# Reading a nanobody interface, one candidate at a time

The target is a bacterial multi-ubiquitin domain-containing protein, possibly just one domain of it: MSENEKHPERLHIFVNRRRFDEGDGVKPEMTGREIAALVDTPADNAVIRFDSGPDKREIGIDESVHIKNGQHFLVTRKVVEGGNEPGTNRK

The starting binder is a nanobody (VHH): QVKLQESGGGLVQPGGSLRLSCASSVPVRKLSDMGWYRQAPGKQRELVAGIFGAHFKLYADSVKGRFTISRDDAKNTVFLQMNSLTTEDTAVYYCNANQGDEDEYPSYWGQGTQVTVSS

Modelled complex:
């Protein structure tokens, strides 16, 4: 409970447009695997990419990247398991 | 609530081309991402291509160099241009979209459009 209402120094990133911070496990160096885990995507089913700044390349599952405050990442599932009915939204 | 409608599927010979369209009930520029998945009989639904914002495109290895995803903000539509088709591309193709601020399950899917590549 030492967290307070002000967190001006907290490192945060966006993965799939959702905000994550140090309380979620964000740290200065993260692997693609760790970034994918923030959005509950197993490493073997994830494609991880930078979505901000000049470097838009794919990030390897075991590649460590330096996290800058406010960076955006995209994680895409290669295979969708558990199957929705076509044309309906999942609950 | 996002509604998606695919069109452009059909029967085509190997080596042929098709262009799929996915019309969105909301402006496509306001969606976090859109993409195409496909499902062949007896297989799981797999990613084909994705477009994230204006700049970021992603392709499955099996379609790189043959398929191109694009979006037209004026038409609220995302396209998949499919060239050099083979019988292995036969599947139902589904358009997918997410709004970003509703990133809990579920995301939004169209009804699917059948693509059949056969002699």
């Amino acid at each position: 409970m030492s967290e307070n209402e002000k967190h001006p120094e907290r490192l945060h990133i966006f993965v799939n447009r959702r905000r994550f911070d140090e309380g979620d496990g964000v740290k200065p160096e993260m692997t693609g695997r760790e970034i994918a885990a923030l959005v509950d995507t197993p490493a073997d089913n994830a494609v991880i990419r930078f979505d901000s700044g000049p470097d838009k390349r794919e990030i390897g599952i075991d590649e460590s990247v330096h996290i800058k405050n406010g960076q955006h990442f995209l994680v895409t599932r290669k295979v969708v398991e558990g199957g929705n009915e076509p044309g309906t939204n999942r609950k | 609530q996002v509604k998606l409608q695919e069109s452009g599927g059909g029967l085509v010979q190997p080596g042929g081309s098709l262009r799929l369209s996915c019309a969105s009930s909301v402006p496509v520029r306001k969606l976090s991402d859109m993409g195409w998945y496909r499902q062949a009989p007896g297989k799981q639904r797999e990613l084909v291509a994705g477009i994230f914002g204006a700049h970021f495109k992603l392709y499955a290895d099996s379609v790189k160099g043959r398929f191109t995803i694009s979006r037209d903000d004026a038409k609220n539509t995302v396209f998949l241009q499919m060239n050099s088709l083979t019988t292995e591309d036969t599947a139902v193709y589904y358009c997918n979209a997410n709004q970003g601020d509703e990133d809990e399950y579920p995301s939004y899917w169209g009804q699917g459009t059948q693509v059949t590549v056969s002699s």

The site includes the target's strand residues Val47, Arg49, Leu74 and Thr76, loops around Arg17 and Lys56, and a long tail from Lys78 onward. The binder's framework lies along the start of that tail, CDR1 meets target Arg17, CDR2 covers the strands, and CDR3 reaches target Asn89.

All structures and binding effects here are inferred by computation, not observed. Numbering runs sequentially along each chain, not by an antibody scheme, and residues are the binder's unless assigned to the target. Each candidate is made from, and compared with, the best design so far, called the incumbent.

## The three CDR loops

What does p.Ser107Gly do in CDR3?

Prediction: It is tolerated, and the incumbent stays. Serine only grazes target Asn89 and Arg90, and glycine makes no lasting contact, so there seems little to lose.

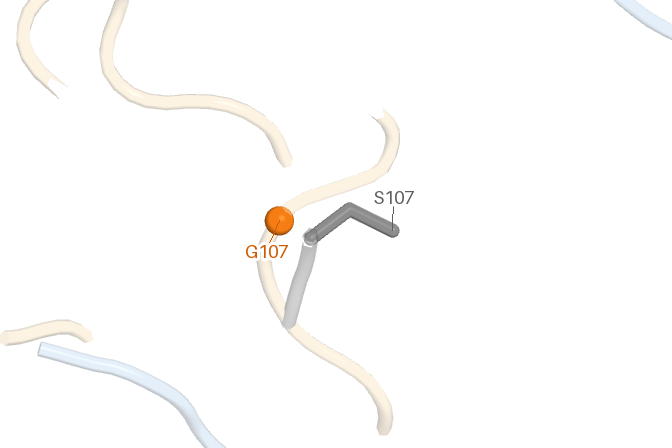
p.Ser107Gly, with the old binder laid onto the new pose and no target residue near enough to draw; close-ups show old side chains in gray, new ones in orange and target residues in blue. Here and below, any dashes link polar atoms that lie close in one sampled model; only those that persist from model to model count as bonds in the text.

How does p.Ser32Ile/p.Pro106Tyr fare?

Prediction: The pair is expected to help and becomes the incumbent. In CDR1, Ile32 keeps serine's contact with target Arg17 and adds target Leu74, a natural hydrophobic partner. In CDR3, Tyr106 rests on target Asn89, as proline does. Leu58 loses target Thr76. Either mutation could supply the gain.

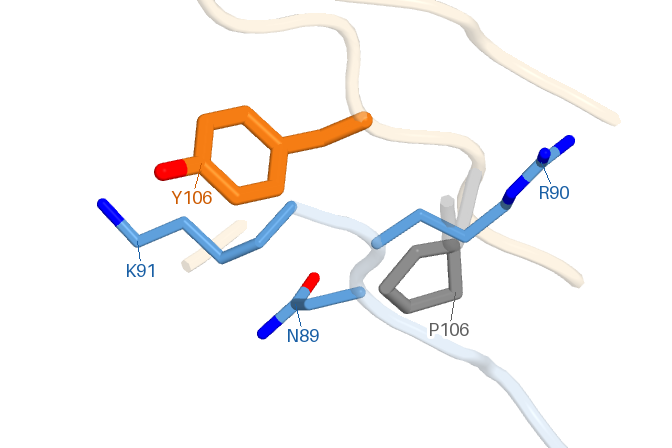
p.Pro106Tyr with target Asn89, Arg90 and Lys91, the old binder laid onto the new pose.

What follows from p.Phe52Asp/p.Glu104Gly?

Prediction: Predicted affinity increases, and both mutations are carried forward. In CDR2, Asp52 keeps phenylalanine's contact with target Leu74, loses target Arg49 and sits near the like charge of target Asp51. Gly104 mostly gives up glutamate's contact with target Lys91, while Ala54 gains target Lys56. These contacts do not readily explain the improvement.

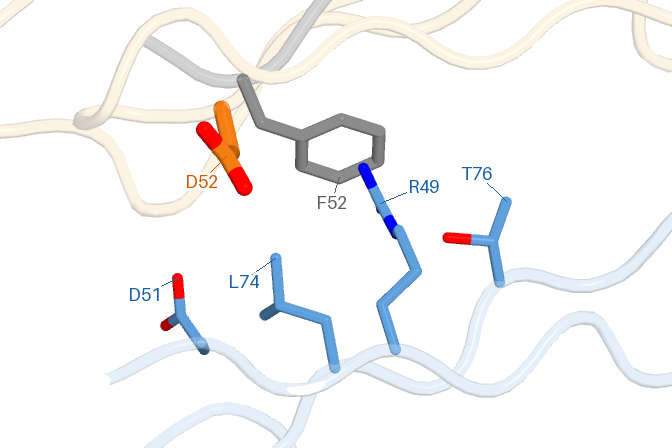
p.Phe52Asp with target Arg49, Asp51, Leu74 and Thr76.

## CDR3, the target's Asn16 loop and its tail

What happens with p.Asp101Gly/p.Tyr108Pro?

Prediction: This candidate is expected to hurt badly. Asp101 only skims target Arg17 and Arg18, whereas Gly101 forms a backbone hydrogen bond with target Asn16. However, Pro108 loses tyrosine's contact with target Gly87, Tyr105 leaves target Asn16, and framework Tyr37 loses its hydrogen bond to the target Arg77 backbone. New CDR1 bonds do not compensate. Flexible glycine and rigid proline may together reshape the loop.

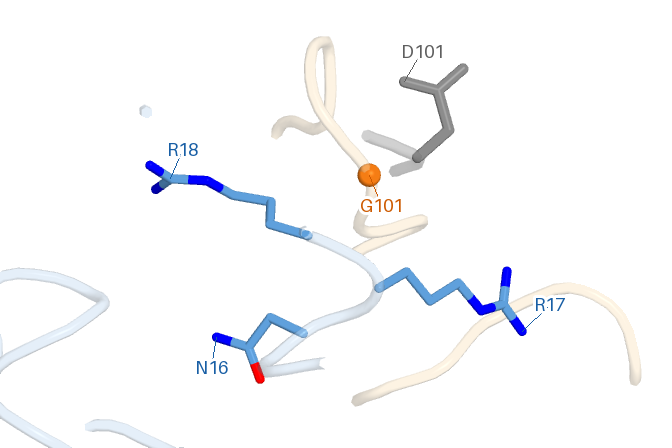
p.Asp101Gly with target Asn16, Arg17 and Arg18.

Where does p.Ile32Val/p.Tyr105Gln lead?

Prediction: Predicted affinity decreases. The shorter Val32 still touches target Asn16 and Arg17 but no longer reaches target Leu74. Gln105 keeps tyrosine's contact with target Asn16 and adds a hydrogen bond, and the Lys30 and Leu31 backbones bond to target Arg17. Lost hydrophobic contact may outweigh these gains.

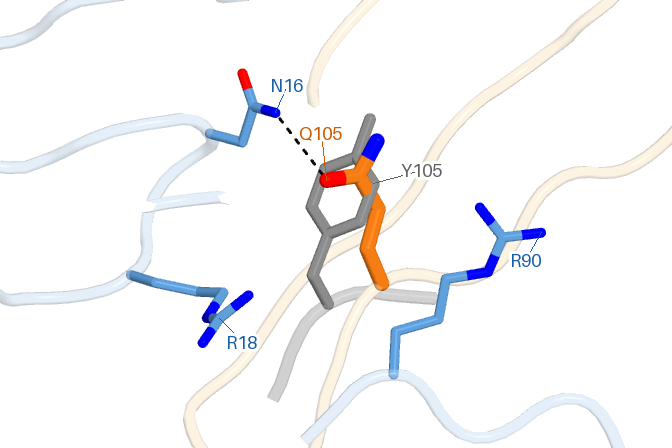
p.Tyr105Gln with target Asn16, Arg18 and Arg90.

What is the effect of p.Ser107Thr?

Prediction: It is tolerated, without displacing the incumbent. Glancing contacts shift from target Gly87 and Thr88 to target Glu85 and Pro86, and Tyr108 picks up that proline. The extra methyl group apparently finds little to do.

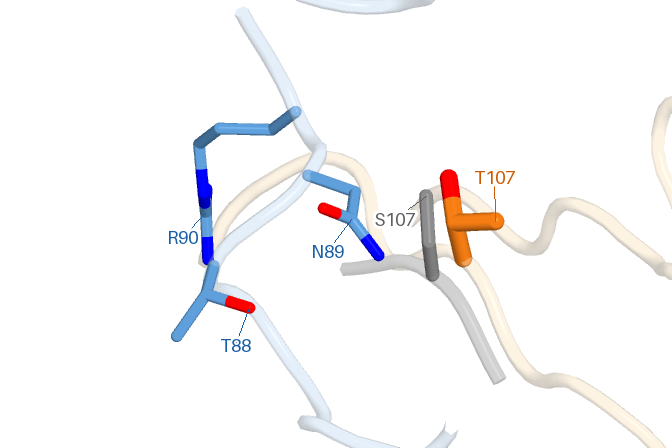
p.Ser107Thr with target Thr88, Asn89 and Arg90.

How does p.Gly104Leu compare?

Prediction: Predicted affinity is about unchanged. Glycine brushes target Lys91, and leucine finds no stable partner, so its hydrophobic surface seems to go unused.

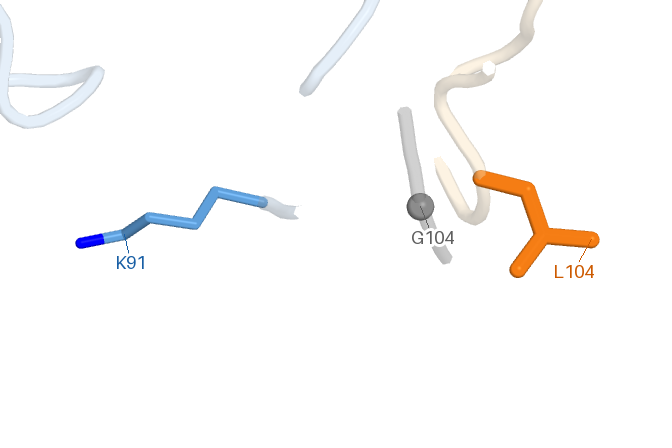
p.Gly104Leu with target Lys91.

What about p.Ser107Tyr?

Prediction: This mutation is damaging. Tyrosine replaces serine's light touch on target Gly87 and Thr88 with a backbone hydrogen bond to that glycine. The contacts do not explain the loss, though a bulky ring may fit poorly beside the tail.

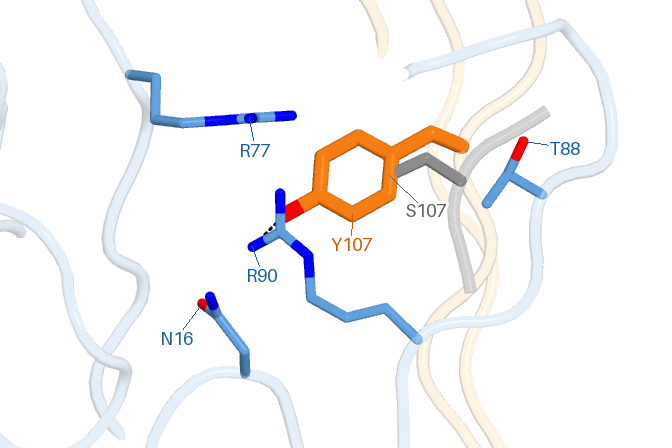
p.Ser107Tyr with target Asn16, Arg77, Thr88 and Arg90.

## CDR1 and CDR3 side by side

What does p.Asp33Trp/p.Tyr105Gln bring?

Prediction: The pair is neutral. In CDR1, Trp33 trades aspartate's salt bridge with target Arg49 for packing against target Thr76. Gln105 again hydrogen-bonds to target Asn16, and the Lys30 and Leu31 backbone bonds reappear. This casts suspicion on Val32 in the earlier pairing, although Trp33 could be masking a cost of glutamine.

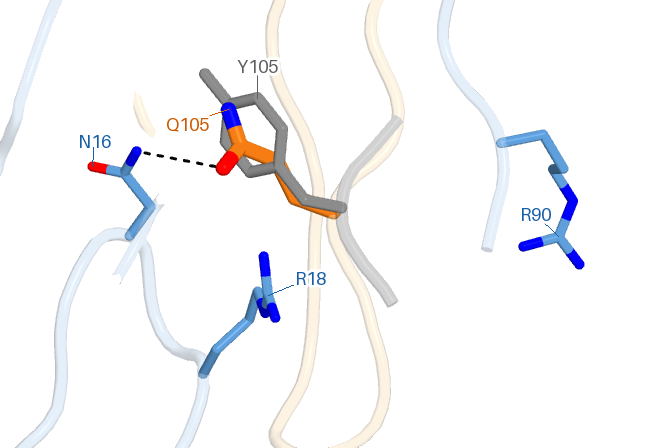
p.Tyr105Gln with target Asn16, Arg18 and Arg90.

How does p.Ile32Leu/p.Asn98Gly turn out?

Prediction: It is expected to hurt. Leu32 retains target Arg17 but loses target Asn16 and Leu74, suggesting that isoleucine's shape matters as well as its hydrophobicity. Position 98 has no steady target contact either way, but glycine could loosen CDR3.

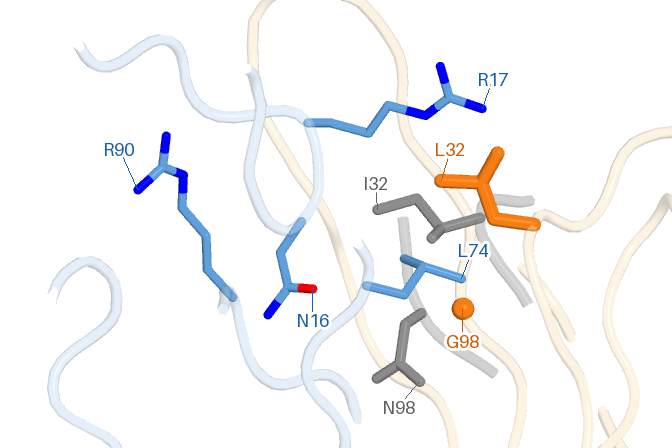
p.Ile32Leu/p.Asn98Gly with target Asn16, Arg17, Leu74 and Arg90.

What comes of p.Leu31Ile/p.Gly104Asn?

Prediction: The candidate is tolerated, and the incumbent remains. Ile31 drops leucine's faint contact with target Arg17. Asn104 hydrogen-bonds to target Asn89, and Glu102 gains a backbone bond with target Arg17. Such polar bonds may merely replace bonds to water.

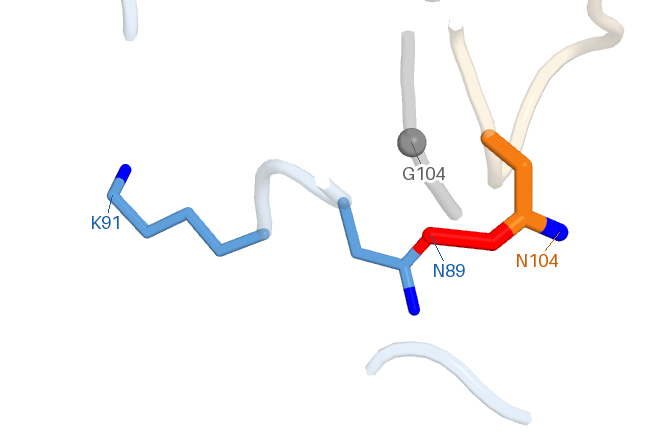
p.Gly104Asn with target Asn89 and Lys91.

What does the reversion p.Gly104Glu do?

Prediction: Predicted affinity hardly moves. Glu104 holds no target residue, Glu102 gains target Arg17 and Arg18, and Ile32 loses target Leu74, so that contact is not always decisive. Since Asp52 is still present, the earlier gain from its pair probably belongs to it.

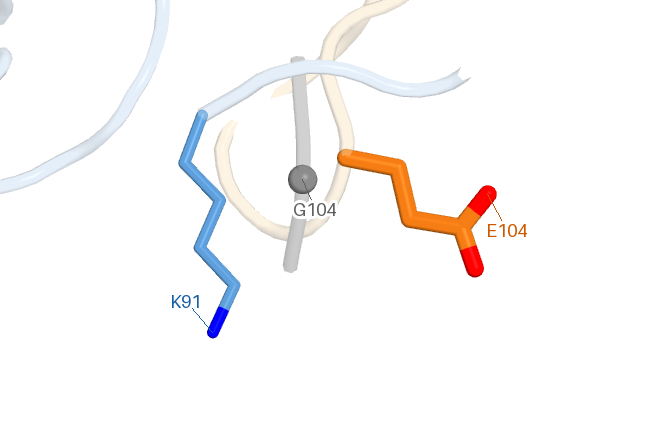
p.Gly104Glu with target Lys91.

How does p.Tyr105Lys/p.Tyr106Pro fare?

Prediction: Predicted affinity decreases. The tyrosines lie against target Asn16 and Asn89 respectively, and neither replacement keeps a contact. Lysine also brings positive charge to an arginine-rich surface, which may add to the cost.

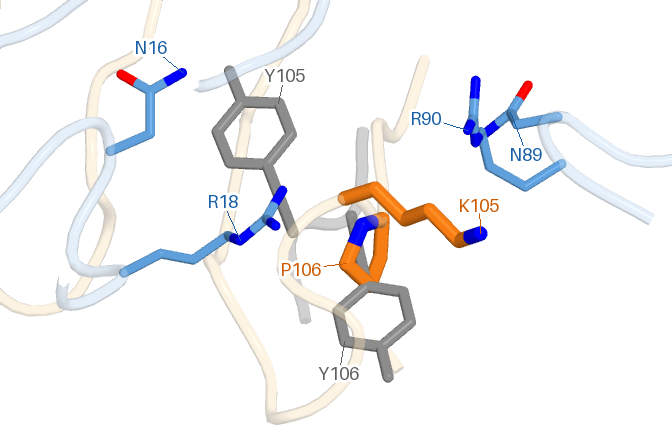
p.Tyr105Lys/p.Tyr106Pro with target Asn16, Arg18, Asn89 and Arg90.

What changes with p.Asp33Glu/p.Gly104Thr?

Prediction: The outcome is neutral. The longer Glu33 preserves the salt bridge with target Arg49 and adds a hydrogen bond to target Thr76. Thr104 grazes target Arg18 instead of target Lys91. Backbone bonds from Lys30, Leu31 and Glu102 to target Arg17 appear, again without net benefit.

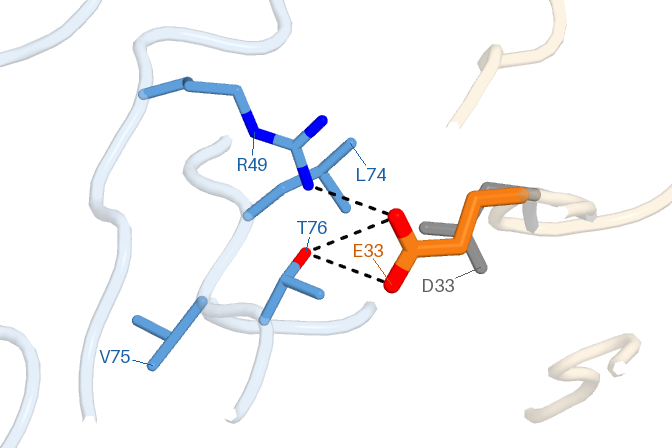
p.Asp33Glu with target Arg49, Leu74, Val75 and Thr76.

## CDR2 on the strands and CDR3 alongside

What is the result of p.Leu58Asn/p.Ser107Asp?

Prediction: The pair is severely damaging. Leu58 covers target Val47 and Arg49, whereas Asn58 only hydrogen-bonds to the arginine. Asp107 turns a marginal position into a salt bridge with target Arg77. Losing the nonpolar cover is a plausible cause, but neither mutation is tested alone.

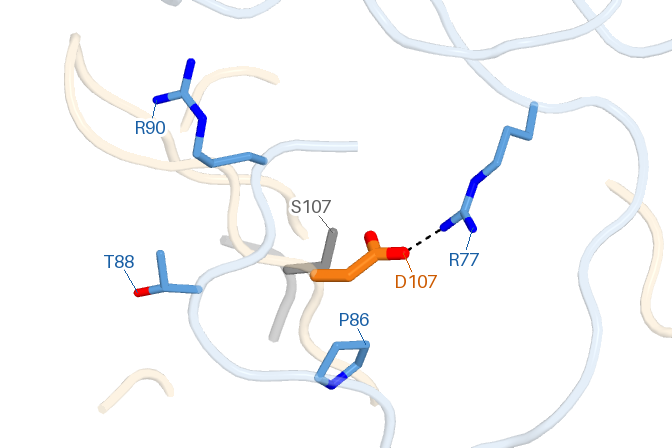
p.Ser107Asp with target Arg77, Pro86, Thr88 and Arg90.

How does p.Tyr105Leu compare?

Prediction: It is advantageous and gives a new incumbent. Leucine sits against target Asn16, as tyrosine does, and framework Trp109 gains target Pro86. A compact nonpolar side chain may fit here while letting the tail settle against the framework.

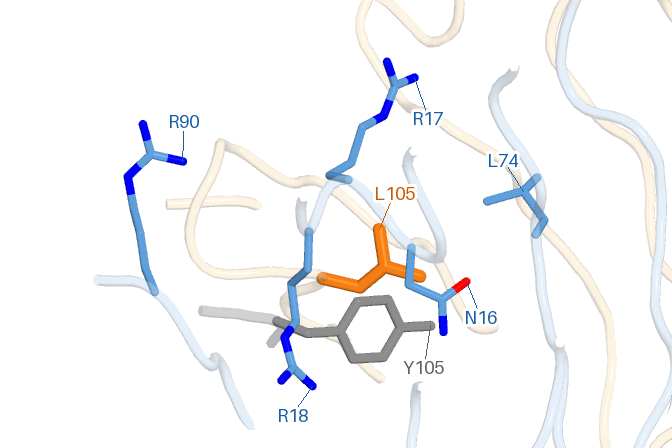
p.Tyr105Leu with target Asn16, Arg17, Arg18, Leu74 and Arg90.

What follows from p.Gln99Tyr/p.Tyr106Ser?

Prediction: It is expected to hurt. Position 99 has no lasting target contact before or after. Tyr106 now lies against target Lys91, while the small Ser106 only brushes target Asn89 and Arg90. Asp33 gains target Leu74 and Tyr108 gains target Gly87, but these apparently cannot replace the ring.

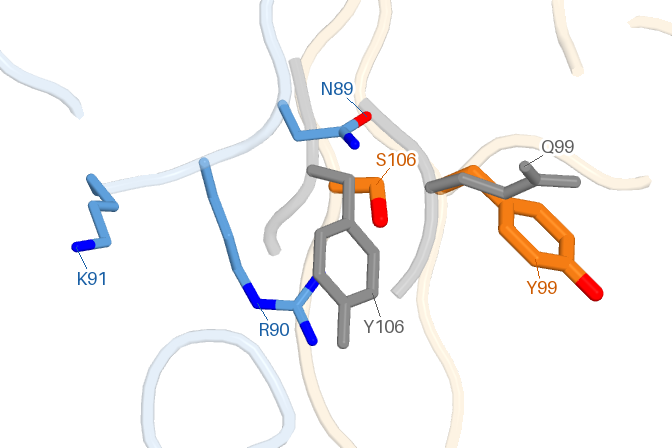
p.Gln99Tyr/p.Tyr106Ser with target Asn89, Arg90 and Lys91.

What does p.Gly104Ser do?

Prediction: Predicted affinity decreases sharply. Gly104 now skims target Asn16, Arg17 and Arg18. Serine keeps none of these, and Leu105 loses target Asn16. Larger residues are tolerated here beside Tyr105, so the loop may depend on glycine's backbone freedom specifically when leucine follows it.

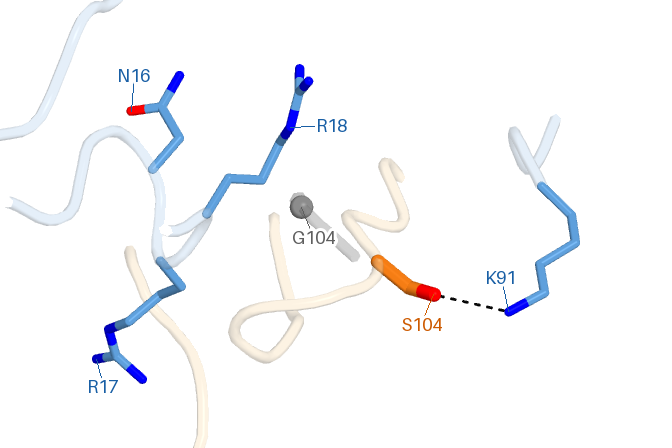
p.Gly104Ser with target Asn16, Arg17, Arg18 and Lys91.

Where does p.Phe56Val/p.Ser107Glu lead?

Prediction: It is tolerated, and the incumbent stays. Val56 keeps phenylalanine's contacts with target Arg49, Lys56 and Arg57. Unlike the loosely engaged serine, Glu107 forms salt bridges with target Arg77 and Arg90 and a backbone bond with target Thr88. Other gains include a salt bridge from Asp52 to target Arg49, but Trp109 loses target Pro86. Exposed charge pairs may repay little, or the two mutations may offset each other.

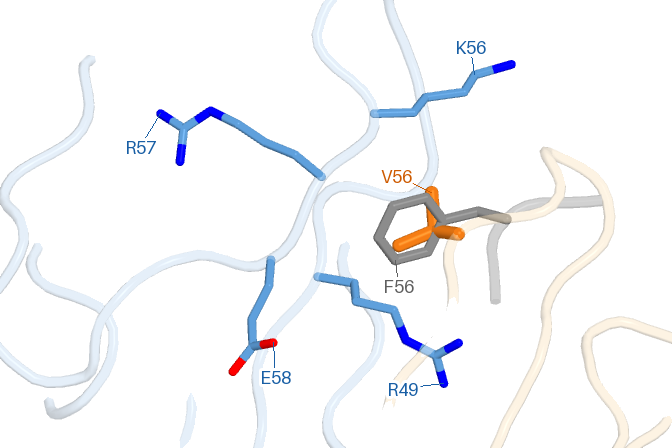
p.Phe56Val with target Arg49, Lys56, Arg57 and Glu58.

## The whole interface

The best design carries p.Ser32Ile/p.Phe52Asp/p.Glu104Gly/p.Tyr105Leu/p.Pro106Tyr. Its modelled interface is confident, and its predicted binding is far better than at the start.

Its sequence is: QVKLQESGGGLVQPGGSLRLSCASSVPVRKLIDMGWYRQAPGKQRELVAGIDGAHFKLYADSVKGRFTISRDDAKNTVFLQMNSLTTEDTAVYYCNANQGDEDGLYSYWGQGTQVTVSS

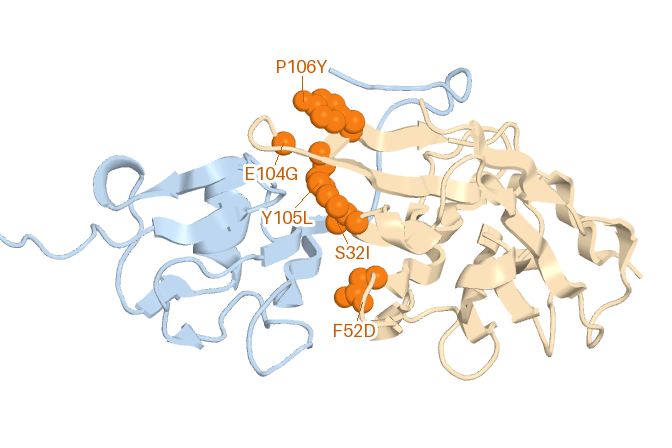
The final complex, with the target pale blue, the binder pale orange and side chains that differ from the start as orange spheres.

The predictions favor a framework that holds the target's tail. Tyr37, Arg45 and Leu47 hydrogen-bond to the target backbone at Arg77, Val80 and Lys78, while Gln44, Tyr94 and Trp109 add packing. None of these positions is varied, so their importance is inferred from contacts.

In CDR1, they favor isoleucine at 32 against target Arg17 and Leu74. Position 33 accepts an acid facing target Arg49, or tryptophan. In CDR2, they favor Asp52 despite nearby target Asp51, and nonpolar side chains at 56 and 58 over target Arg49. In CDR3, they favor Gly104 followed by Leu105 against target Asn16, with tyrosines at 106 and 108 along the tail.

They disfavor tyrosine at 107 and serine at 104 beside Leu105. With less certainty, because the mutations come in pairs, they also disfavor shrinking 106, proline at 108, lysine at 105 and asparagine at 58. Although the site is rich in positive charge, added salt bridges and hydrogen bonds bring no reliable predicted gain, and preserving well-fitted packing appears the better guide.